# Fitting a nanobody to an OmpR family regulator

How can a binder cover greasy side chains while accommodating the charges beside them? This site on a DNA-binding response regulator of the OmpR family, from Alphaproteobacteria, mixes hydrophobic and acidic residues across a helical surface and adjoining loops. All structures and outcomes here come from computation, with no assay behind them.

Target sequence: MSAAALLLVVEDEPLILMELETALEDAGFQVLSAHDAKTAMRLYGERSADVRAVLTDIRLGNGPTGWDVARHARESVPTLPVVYVSGDSAGDWAVHGVPNSVMIPKPYAFAQIVTAVSTLMNAPDQLLTQPQN

Starting nanobody: QGQLVESGGGLVQPGGSLRLSCADAGDLFSLSFMAWYRQAPGKERELVARITVKGRIKYADFVKGRFTISRDNAKSTLYLQMNSLKPEDTAMYYCARVNSLRLGQAYWGQGTRVTVSA

Predicted starting complex, target first:
């Protein structure tokens, strides 16, 4: 009866966010969801002690990006697990991604998300091997 | 190209009923999370109802038991039965899907218009 891990999930496409939320809850996670970076950062600020990982799309419409969400979250929890999802930003991950994060290219299967999150949450004290895409 | 095609919209008096259909010619319908959205003039697109791959259903609060979403995987068709229609239900209704094995992309139909007025 351990508490379900709380994930912050950030995705600007409402249908995709709803599917991610539903699938992650079915997999036994709690989900805190947002459609944009400003909302994500606000919700994180309210629940930072509880959030175990961040899953964020990089492009979140106009305004701040998933890079900004991750950096904001890492200000209070410097080792917080971060998984990015991206269409075409692989090169930008090397420049803008937070250390020891994972980037998953779009389109992706749900199983890739669970694997990435679980791996990062289970190995906090080691440098991770290069993520698989 | 196996698009989503909505049908069944039209003009109806208050209190009337319509059944919307969304045909999907694709071969992955049974693996898809499906939804109906609507957009009234001057408003943002909003969820009406959704149904998961496993058949779990959610309705928007404004539906209040008046609409029923269902799917027929054998016919690759999503339905929305709309009863007790009100003038505020006037909108363009869109079918949408996300495949559970290829997340990161949503597909939208062109929409079917529903007008509720005398």
């Amino acid at each position: 009866m351990s508490a379900a891990a709380l994930l912050l999930v950030v995705e600007d496409e409402p249908l995709i966010l709803m599917e991610l939320e539903t699938a992650l809850e079915d997999a036994g996670f709690q989900v805190l969801s947002a459609h944009d970076a400003k909302t994500a950062m606000r919700l994180y600020g309210e629940r930072s002690a509880d959030v175990r990982a961040v899953l964020t799309d990089i492009r979140l419409g106009n305004g701040p990006t998933g890079w900004d969400v991750a950096r904001h979250a890492r200000e209070s929890v410097p080792t917080l697990p971060v998984v990015y999802v991206s269409g075409d930003s692989a090169g930008d991950w090397a420049v803008h991604g937070v250390p020891n994060s994972v980037m998953i290219p779009k389109p992706y299967a749900f199983a890739q998300i669970v694997t990435a999150v679980s791996t990062l949450m289970n190995a906090p004290d080691q440098l991770l091997t290069q993520p698989q895409n | 190209q196996g698009q989503l095609v909505e049908s069944g919209g039209g003009l109806v008096q208050p209190g009337g009923s319509l059944r919307l259909s969304c045909a999907d010619a694709g071969d992955l319908f049974s693996l898809s999370f499906m939804a109906w959205y609507r957009q009234a003039p001057g408003k943002e697109r909003e969820l009406v109802a959704r149904i998961t791959v496993k058949g779990r259903i959610k309705y928007a609060d404004f539906v209040k038991g008046r609409f029923t979403i269902s799917r027929d995987n054998a016919k690759s068709t999503l339905y929305l039965q709309m009863n007790s229609l009100k003038p505020e239900d006037t909108a363009m209704y869109y079918c949408a899907r996300v495949n559970s094995l290829r997340l990161g992309q949503a597909y939208w139909g062109q929409g079917t218009r529903v007008t509720v007025s005398a």

Numbering is sequential along each chain and follows no antibody scheme. Each variant is built on the running best and compared with it.

## CDR3 and its neighbouring loops

Problem: What does V98W do in CDR3?

Solution: The predicted effect is negative. V98 rests against target L15 and I16, whereas the tryptophan variant cannot be placed reliably. The large ring may not fit.

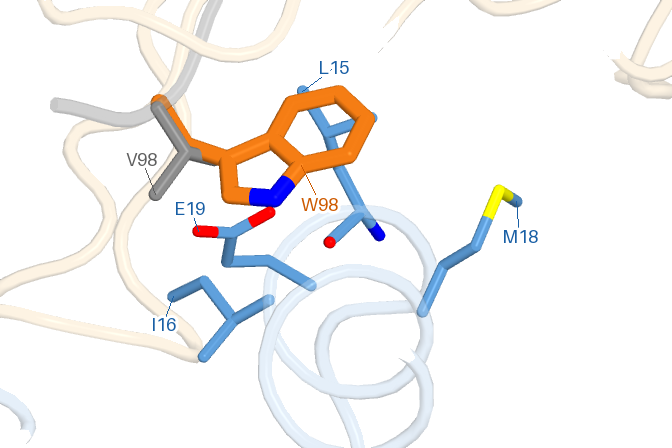
V98W laid onto the earlier pose near target L15, I16, M18 and E19, with the old side chain gray, the new orange and the target's residues blue. Throughout, dashed lines are the polar contacts of just the one model drawn; the text counts only contacts that most of the models share.

Problem: How does R50T/V98P, spanning CDR2 and CDR3, fare?

Solution: The pair has a negative predicted effect. R50 originally touches target M18, and V98 meets target L15 and I16. No dependable pose emerges afterwards, and neither mutation can be blamed alone.

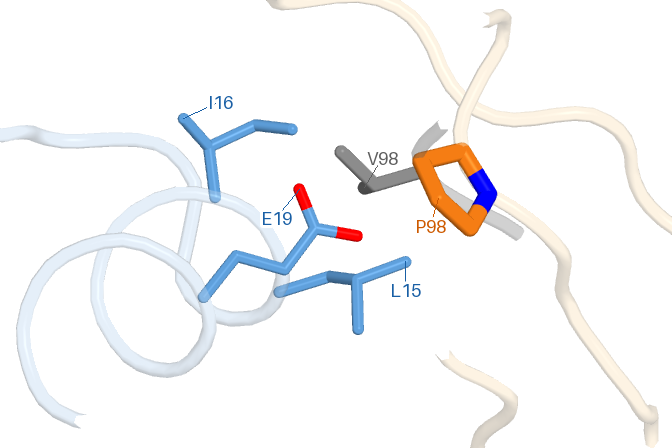
V98P beside target L15, I16 and E19.

Problem: What follows from L31N in CDR1?

Solution: The predicted effect is positive, and this becomes the running best. Neither side chain keeps steady contact with the target, so the cause is probably indirect. Elsewhere, binder W108 gains a hydrogen bond to target E13, while binder L103 leaves target E19.

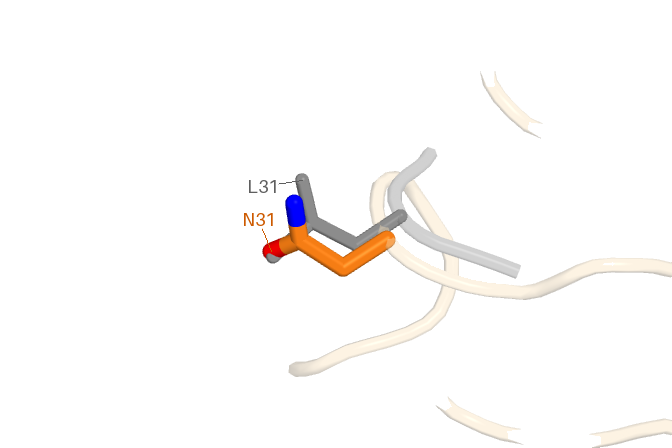
L31N, with no target residue near enough to draw.

Problem: Does R102F in CDR3 matter?

Solution: Its predicted effect is strongly negative. R102 lies against target P107, but the phenylalanine variant has no trustworthy pose, leaving the cause unclear.

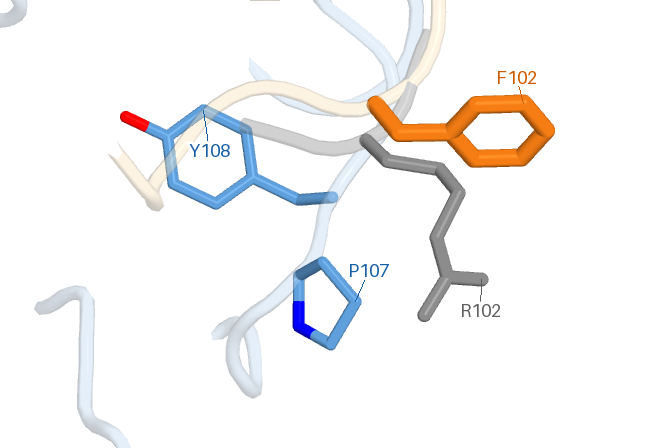
R102F near target P107 and Y108.

Problem: What comes of S100L in CDR3?

Solution: The predicted effect is neutral, so S100 stays. Serine grazes target E19, A109 and F110, while leucine packs against F110 and forms a backbone hydrogen bond with it. Other gains, including a salt bridge from binder R50 to target E19, may be offset by losses such as binder F33 leaving target L15 and M18.

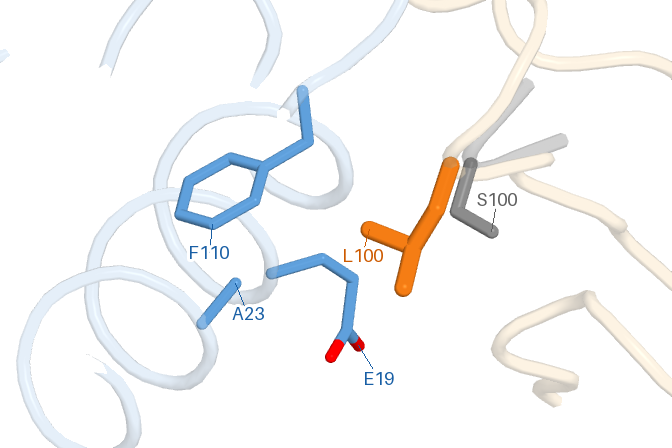
S100L with target E19, A23 and F110.

Problem: How does CDR3 respond to A106N?

Solution: A large negative effect is predicted. Alanine sits against target E13 and L15, and with asparagine the complex becomes uncertain. A bigger, polar group may be hard to accommodate beside the leucine.

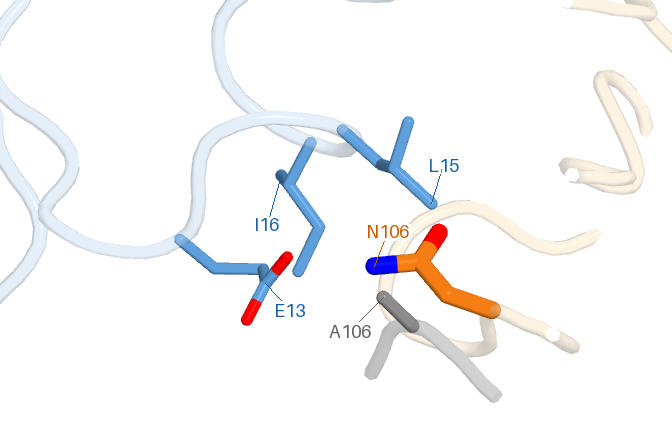
A106N beside target E13, L15 and I16.

Problem: What happens with L103W in CDR3?

Solution: The predicted effect is positive, and W103 joins N31 in the running best. Tryptophan keeps leucine's packing against target Y108 and F110 and its backbone hydrogen bond with Y108, and also reaches target E19, L20, A23 and A109. The broad ring plausibly fills the space between helix and loop more fully. Packing around target P14, L15 and M18 also rearranges.

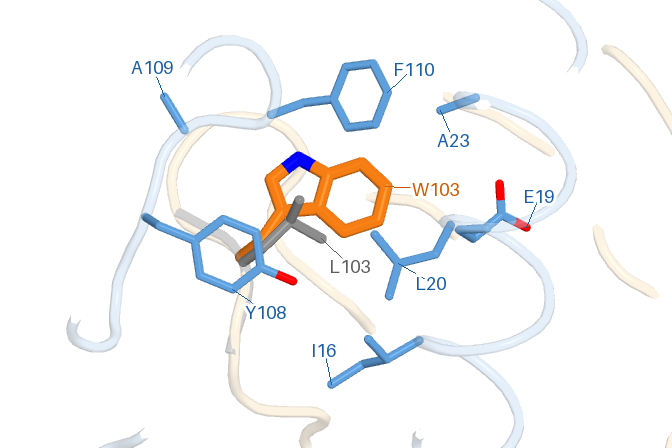
L103W among target I16, E19, L20, A23, Y108, A109 and F110.

## Across the three loops

Problem: What does K58Y/R102Y change in CDR2 and CDR3?

Solution: The predicted effect is negligible, and neither mutation is kept. Binder position 58 trades a glancing contact with target M18 for one with T22. Y102 only brushes target P107 and Y108, where arginine packs against P107.

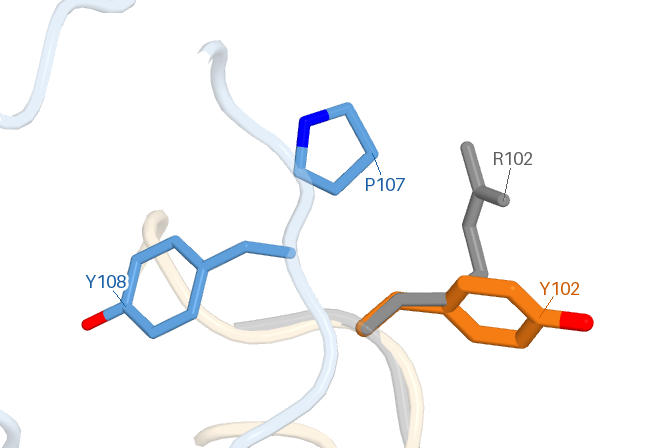
R102Y near target P107 and Y108.

Problem: How does F33Y/W103Y, in CDR1 and CDR3, compare?

Solution: The predicted effect is sharply negative. Binder position 33 still meets target E19. Y103 keeps the backbone hydrogen bond but loses target A23 and A109, while binder A35 and Y37 stop packing against target L15 and P14, respectively. The smaller ring at 103 may contribute, though neither mutation is isolated.

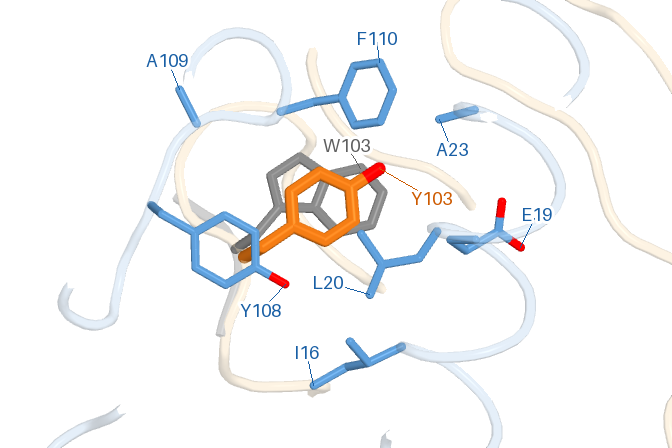
W103Y among target I16, E19, L20, A23, Y108, A109 and F110.

Problem: What results from T52R/Q105M in CDR2 and CDR3?

Solution: A positive effect is predicted, and both mutations enter the running best. T52 hardly reaches target E19, whereas R52 forms salt bridges with target E19 and D26 and lies against T22. Binder R50 loses its hydrogen bond to that threonine, and position 105 skims target I16 before and after. Charge pairing is a plausible explanation, but this variant cannot separate the mutations.

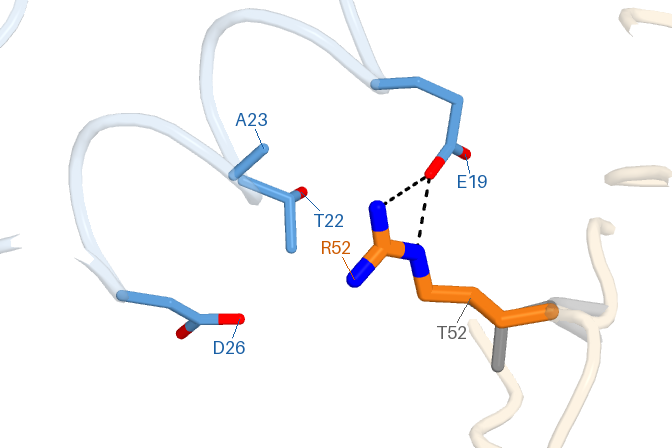
T52R facing target E19, T22, A23 and D26.

Problem: What does A35Y do in CDR1?

Solution: Its predicted effect is strongly negative. Tyrosine keeps alanine's contact with target L15, adds M18 and hydrogen-bonds to E19. However, binder Y37 loses its packing against target P14 and its hydrogen bond to the L15 backbone, and binder R50 leaves target M18. The added bulk appears to displace its neighbours.

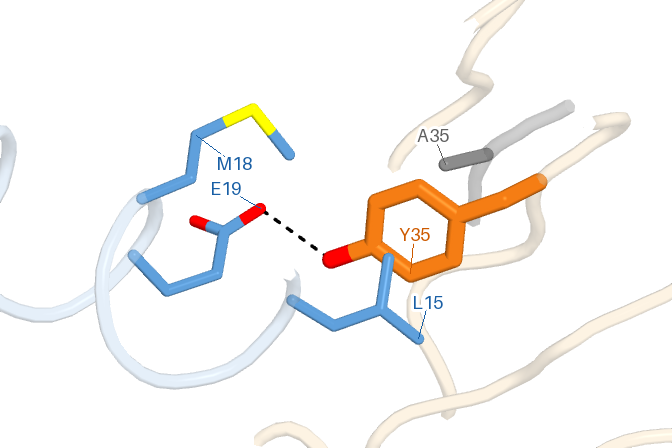
A35Y beside target L15, M18 and E19.

Problem: Does R52K in CDR2 make a difference?

Solution: Yes, the predicted effect is negative. Lysine retains the salt bridge with target E19 but loses D26 and T22, and binder R56 also loses its bridge to D26. Arginine's wider charged group probably spans the acids better than lysine or threonine can.

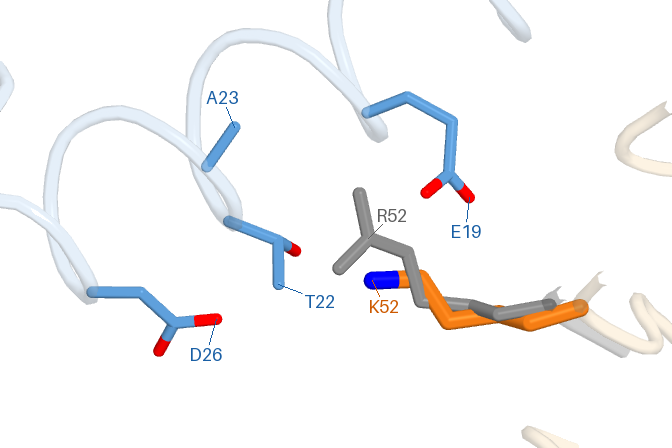
R52K facing target E19, T22, A23 and D26.

## Along the target's loop and helix

Problem: How does L101M/G104V affect CDR3?

Solution: The predicted effect is large and negative. Beforehand, L101 lightly touches target Y108 and A109, and the G104 backbone hydrogen-bonds to target K106. The variant has no reliable placement. Valine might disturb a backbone shape that glycine allows, although L101M could also contribute.

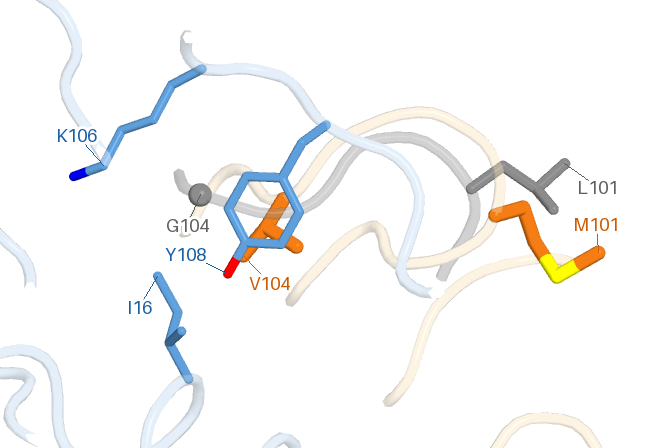
L101M/G104V laid onto the earlier pose, with target I16, K106 and Y108.

Problem: What about R102H in CDR3?

Solution: The predicted effect is neutral, and R102 remains. Histidine rests against target P107 as arginine does, suggesting that a full positive charge is unnecessary here.

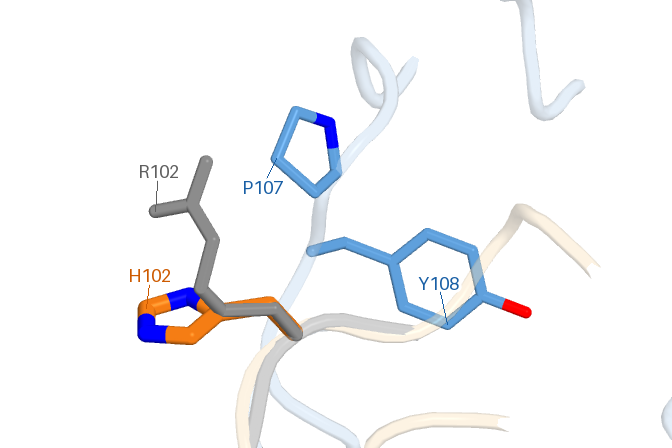
R102H near target P107 and Y108.

Problem: How does R50Y fare in CDR2?

Solution: A strongly negative effect is predicted. Tyrosine still packs against target M18 and E19, but replaces the E19 salt bridge with hydrogen bonds to E19 and T22. Binder K58 and V98 lose target M18 and I16, respectively. A neutral hydroxyl seems a poor substitute for charge beside this acid.

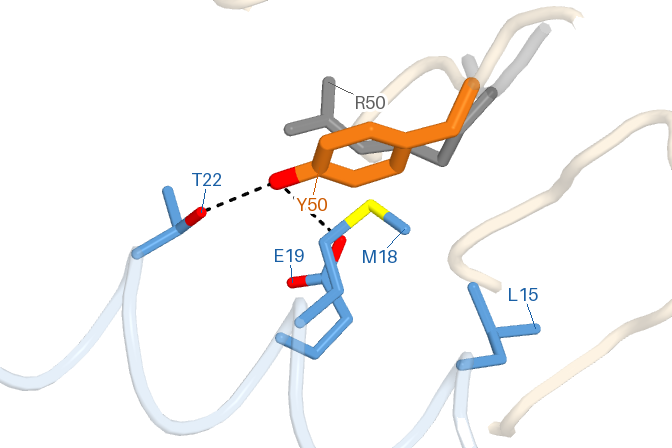
R50Y with target L15, M18, E19 and T22.

Problem: What follows from R102L/W103G in CDR3?

Solution: The predicted effect is heavily negative. L102 still touches target P107. G103 preserves the backbone hydrogen bond with target Y108 but loses tryptophan's packing against target E19, L20, Y108 and F110. The missing ring is a likely cause, though the paired mutations leave this uncertain.

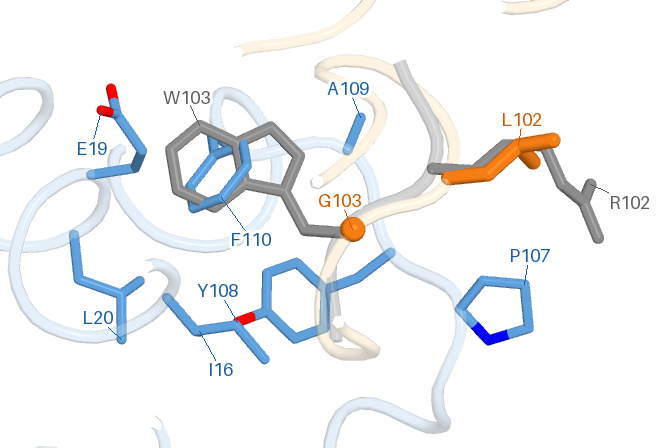
R102L/W103G among target I16, E19, L20, P107, Y108, A109 and F110.

Problem: What does F33L/V98I do in CDR1 and CDR3?

Solution: The pair has a large negative predicted effect. L33 keeps target E19 and adds L15, while I98 keeps target L15 and I16. Elsewhere, binder R52 loses its salt bridge with target D26, and binder W108 shifts its packing from target P14 to E13. The mutated residues' own contacts do not explain the drop.

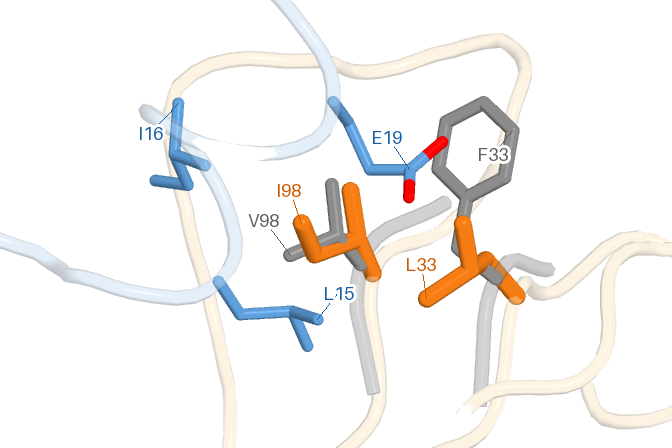
F33L/V98I beside target L15, I16 and E19.

## The whole interface

The overall best design carries L31N/T52R/L103W/Q105M. It is predicted to be far better than the start, with a confidently modelled interface.

Final nanobody: QGQLVESGGGLVQPGGSLRLSCADAGDLFSNSFMAWYRQAPGKERELVARIRVKGRIKYADFVKGRFTISRDNAKSTLYLQMNSLKPEDTAMYYCARVNSLRWGMAYWGQGTRVTVSA

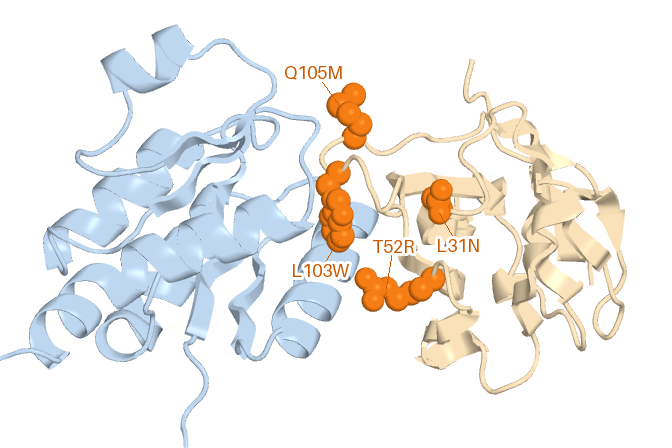
The final complex, with the target pale blue, the binder pale orange and side chains that differ from the start as orange spheres.

The predictions favor a broad aromatic side chain, tryptophan, at binder position 103, against target E19, L20, Y108 and F110. Backbone hydrogen bonds from binder W103 and G104 tie CDR3 to the target's loop. For target E19 and D26, the predictions favor arginines at binder positions 50 and 52, supported by R56. Away from the contact surface, they prefer asparagine to leucine at binder position 31.

Around target L15 and I16, they favor the binder's compact A35, V98 and A106, with framework Y37 alongside. Binder position 102 accepts histidine, though phenylalanine fares badly in an earlier background. The changes to avoid are enlarging those compact residues, removing the charge at 50 and, judging from paired mutations, shrinking W103 or replacing G104.